The starting design is a 122-residue nanobody (VHH) modelled against a mostly helical face of a hemerythrin-like domain-containing protein from Leptospira.

Target: MNIEFYKIQYAEIQKLLNDIEKRLLGEISEDMDELLHELASFSARLKLHLNLEENWIYPEIKNLQLENNLSLAEGFKSRTVDLKNSFKNYYFNWLLPSSILRNESQFREETEKLIFNLRNRIRKEESEVYVLF

Starting nanobody: QWQLVESGGGLVQAGGSLRLSCTASGFPVSLHITGWYRQTAGNEREWVAFIDDDGDIFYADSVKGRFTISRDNAKNTVYLQMNSLKPEDTAVYYCAAIVLQRRGRYPYGIYWGQGTPVTVSS

All structures and outcomes here are computational, with binding effects predicted from modelled interfaces rather than measured. Numbering is sequential along each chain, not an antibody scheme.

The nanobody uses both its CDRs and its framework. Its I33, W47, F50, F58 and I98 gather around target F92, while its Y37, I110 and W112 cover target L96. In CDR3, L100 and Y108 lie along the helix carrying target L36, H37 and A40. Salt bridges join binder D52 and D54 to target K47, and binder E44 to target R102. Each step makes one change to the parent, meaning the best design so far.

## Step 1: I98W

I98W, in CDR3, scores below the parent and is dropped. Isoleucine rests against target F92 and L95, whereas the tryptophan variant cannot be placed reliably. The double ring is probably too bulky for this space.

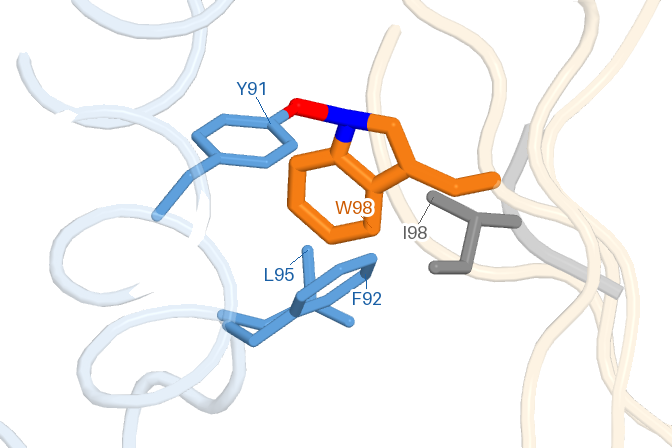
I98W beside target Y91, F92 and L95, with the old side chain in gray, the new one in orange and target residues in blue. Here and below, any dashes link polar atoms that lie close in one sampled model; the description keeps to bonds found in a majority of the models.

## Step 2: R102G

R102G, in the binder's CDR3, comes out about level, so the parent stays. The arginine only grazes target H37, and glycine makes no lasting contact. The pose shifts, costing the hydrogen bond from binder E44 to target S99 and the contact of binder I110 with target L95, apparently with little net effect.

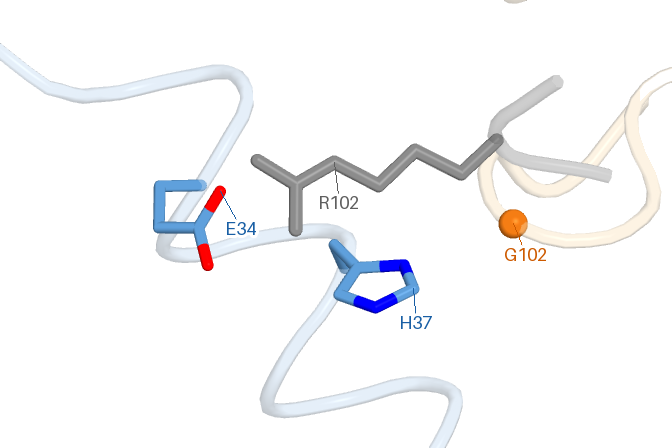
Binder R102G with target E34 and H37.

## Step 3: F58Y

F58Y, in CDR2, is strongly favored by the calculation and becomes the parent. Both rings lie against target K88 and F92, and the added hydroxyl shows no hydrogen bond to the target. The pose moves, however: binder P107 reaches target L36, and binder Y108 takes over from I110 against target L95, also hydrogen bonding to its backbone. The gain may come from this reseating.

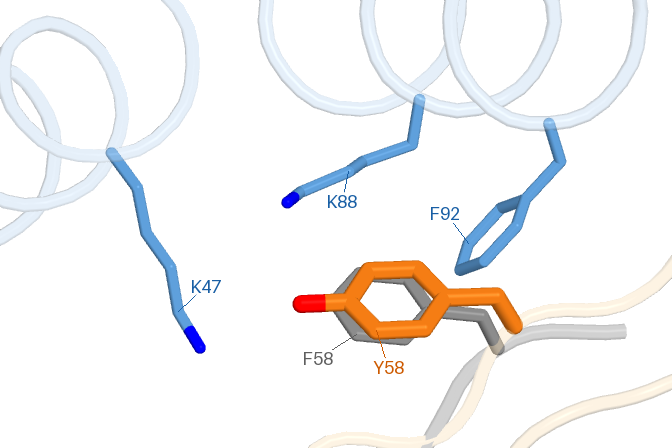
F58Y with target K47, K88 and F92.

## Step 4: R105E

R105E, in CDR3, comes out behind in the prediction and is set aside. Arginine leans on target D33, while glutamate finds no stable partner, and the new contacts of binder P107 and Y108 disappear. A negative charge near an aspartate plausibly pushes the loop away.

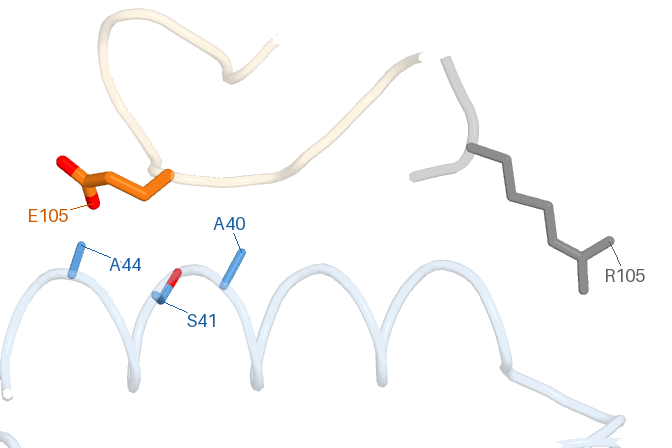
R105E with target A40, S41 and A44, the old binder overlaid on the new pose.

## Step 5: F50D

F50D, in CDR2, scores far below the parent. Phenylalanine sits against target F92, and with aspartate the model finds no dependable binding arrangement. Putting a charge into a hydrophobic cluster is the likely problem, and the binder keeps F50.

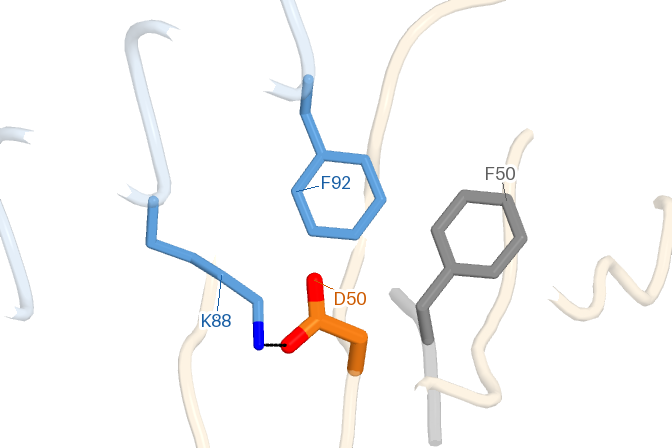
F50D with target K88 and F92.

## Step 6: F50Y

F50Y is heavily disfavored by the calculation and is discarded too. The ring that meets target F92 survives, yet the pose again becomes uncertain. Taken with the aspartate result, this suggests a snug, nonpolar site that cannot accommodate even a hydroxyl.

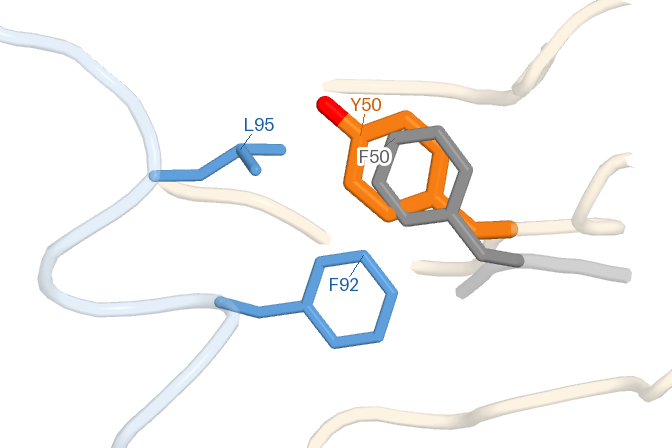
F50Y with target F92 and L95.

## Step 7: P107F

P107F, in CDR3, scores above the parent and is carried forward. Proline contacts target L36, H37 and A40, while phenylalanine merely brushes H37, so local packing does not explain the result. The gains lie at target K88, which picks up a contact with binder W47, a hydrogen bond to the backbone of binder Y59 and a salt bridge with binder D61. Removing the rigid proline may let the whole nanobody settle differently.

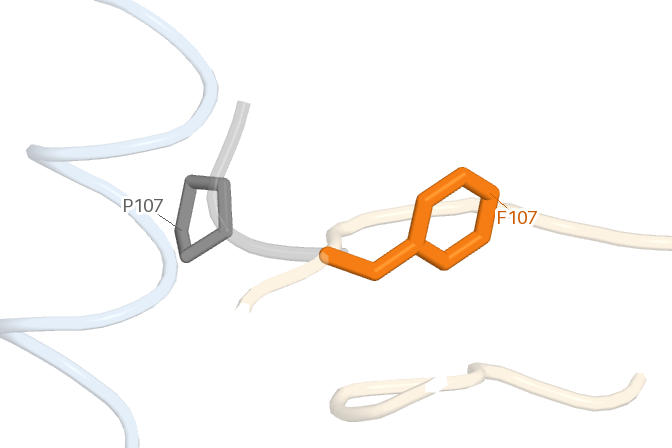
P107F, with the old binder overlaid on the new pose and no target residue near enough to draw.

## Step 8: Y108T

Y108T, in CDR3, is expected to give a much weaker binder and is not kept. Tyrosine spans target D33, L36 and P97 and hydrogen bonds to the backbone of target L95. Threonine holds none of these, and the bridge from binder D61 to target K88 also goes. It still has a hydroxyl, but presumably lacks the reach to connect these two stretches of the target.

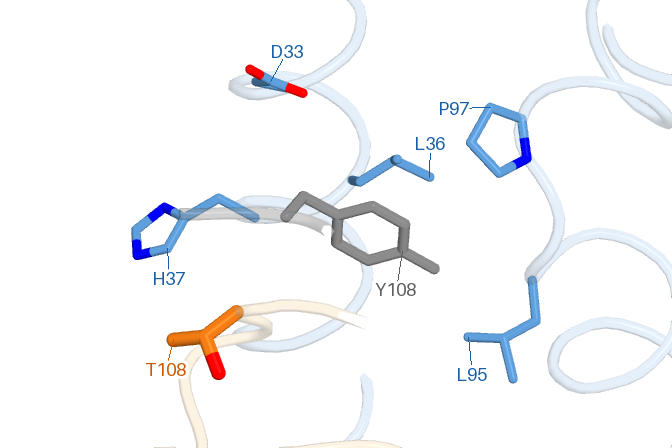
Y108T with target D33, L36, H37, L95 and P97.

## Step 9: D56K

D56K, in CDR2, falls far behind in the prediction, so aspartate stays. Its salt bridge with target K47 gives way to a lysine that hydrogen bonds to target N51 but sits near the positive target K84. Binder Y106 gains contacts with target H37, S41 and A44, while binder D61, Y108 and I110 lose theirs with target K88, P97 and L96, respectively. Reversing the charge beside a basic patch probably outweighs the gains.

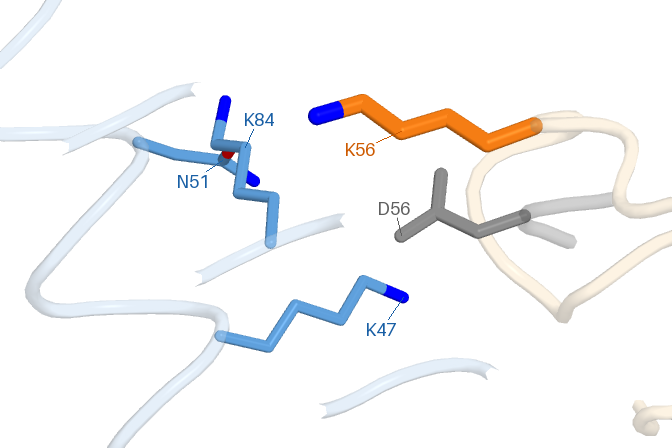
D56K with target K47, N51 and K84.

## Step 10: I33W

I33W, in CDR1, scores far below the parent and is dropped. Isoleucine only skims target Y91 and F92, and tryptophan presses more fully on both. Meanwhile, binder W47 loses its packing against target N93, and binder L100 against target A40. The larger ring may wedge other parts of the interface apart.

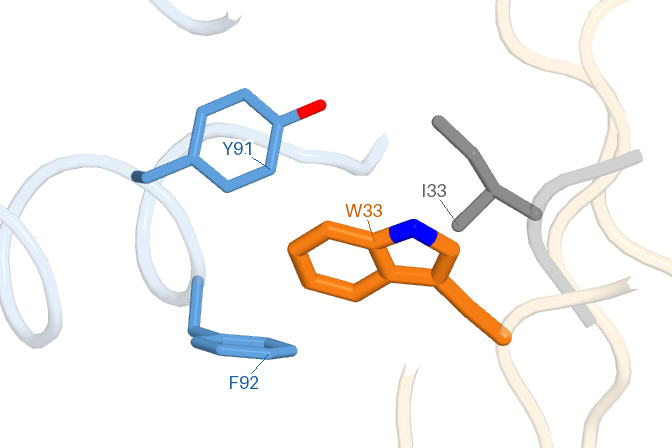
I33W with target Y91 and F92.

## Step 11: Y106K

Y106K, in CDR3, comes out ahead in the prediction and becomes the parent. Lysine preserves the tyrosine's contact with target H37 and adds a salt bridge to target E34. Its hydrocarbon stem and positive tip seem well matched to this acidic edge, consistent with the cost of R105E next door.

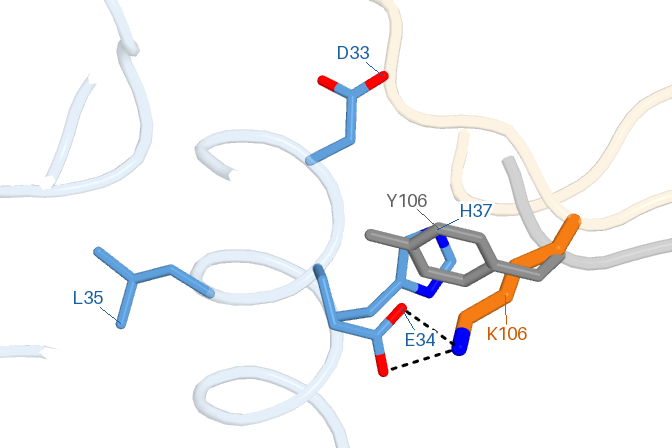
Y106K with target D33, E34, L35 and H37.

## Step 12: F107S

F107S scores about even with the parent, which keeps its phenylalanine. Either residue hydrogen bonds to target H37 through its own backbone, so the ring looks dispensable. That supports reading step 7 as a benefit of losing proline.

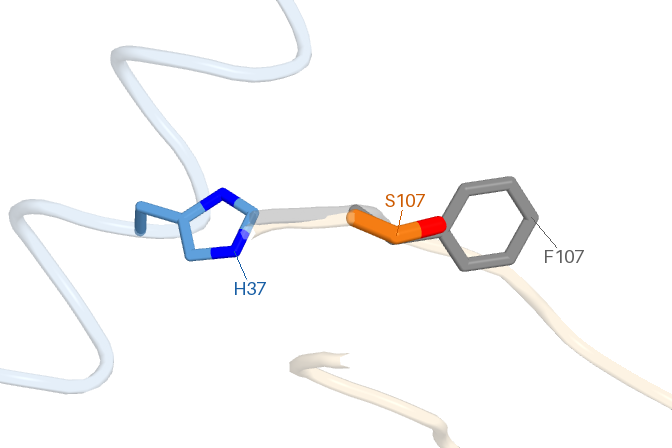
F107S with target H37.

## Step 13: Y58F

Y58F leaves the prediction essentially unchanged, and tyrosine is retained. Both rings again cover target K88 and F92. Since this reverses step 3 without giving back its large gain, the hydroxyl's value seems to depend on context. Perhaps the later CDR3 changes now support the pose without it.

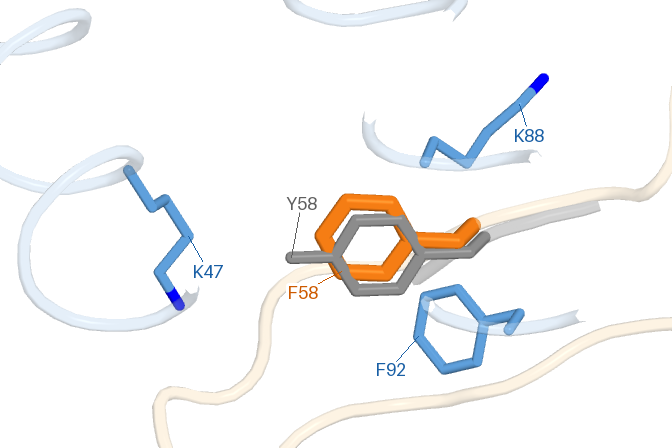
Y58F with target K47, K88 and F92.

## Step 14: L100S

L100S, in CDR3, is strongly disfavored by the calculation and is rejected. Leucine covers target A40 and makes a backbone hydrogen bond to target H37. Serine hardly reaches either, and binder Y108 loses its contact with that histidine too. The small alanine probably leaves room that a sizeable nonpolar side chain needs to fill.

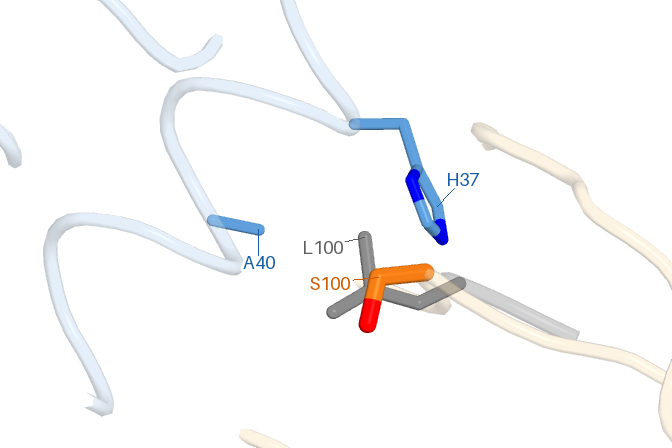
L100S with target H37 and A40.

## Step 15: I110F

I110F, in CDR3, is expected to make a weaker binder, so isoleucine stays. Both side chains meet target L96 and P97, but binder E44 loses its salt bridge with target R102. The ring gains no new partner and may nudge the framework out of position.

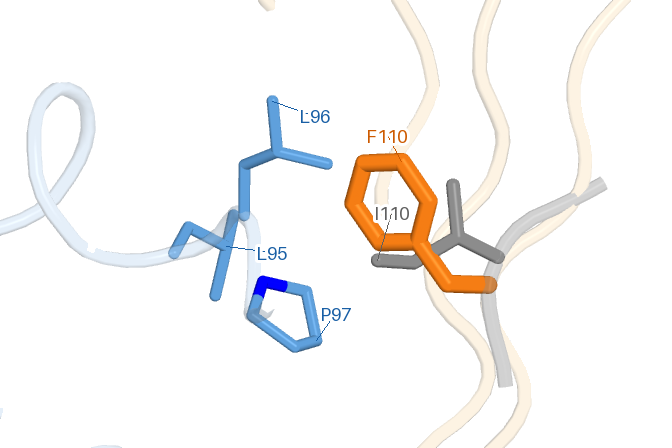
I110F with target L95, L96 and P97.

## The resulting design

The best design overall is F58Y+Y106K+P107F. It scores far above the start, and its interface is predicted with confidence.

Final nanobody: QWQLVESGGGLVQAGGSLRLSCTASGFPVSLHITGWYRQTAGNEREWVAFIDDDGDIYYADSVKGRFTISRDNAKNTVYLQMNSLKPEDTAVYYCAAIVLQRRGRKFYGIYWGQGTPVTVSS

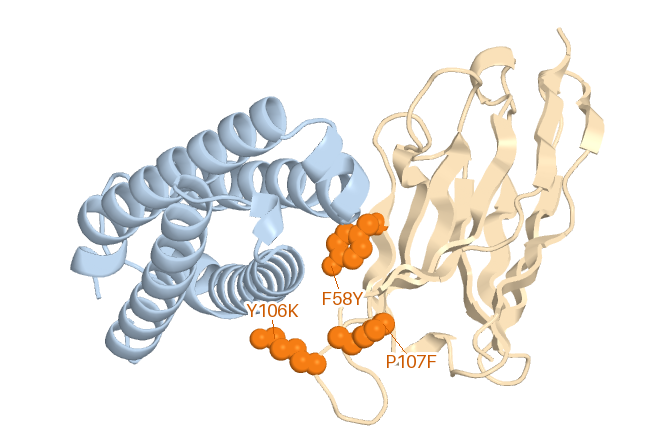
The whole final complex, with the target in pale blue, the binder in pale orange and the side chains changed by F58Y+Y106K+P107F as orange spheres.

The predictions favor a closely fitted hydrophobic center over target F92, L95 and L96. On the binder, that means phenylalanine at 50, either phenylalanine or tyrosine at 58 in the final context, and isoleucine over the larger aromatics tried at 33, 98 and 110. Framework Y37, W47 and W112 also line this surface, though none is varied. In CDR3, the calculation prefers leucine at 100 and the long reach of tyrosine at 108, while 107 accepts phenylalanine or serine.

Around that center, the predictions favor complementary charges: binder D52, D54 and D56 at target K47, binder D61 at target K88, binder E44 at target R102, and binder K106 at target E34. On the binder, they argue against added polarity at 50, small polar residues at 100 and 108, proline at 107, a positive charge at 56 and a negative one at 105.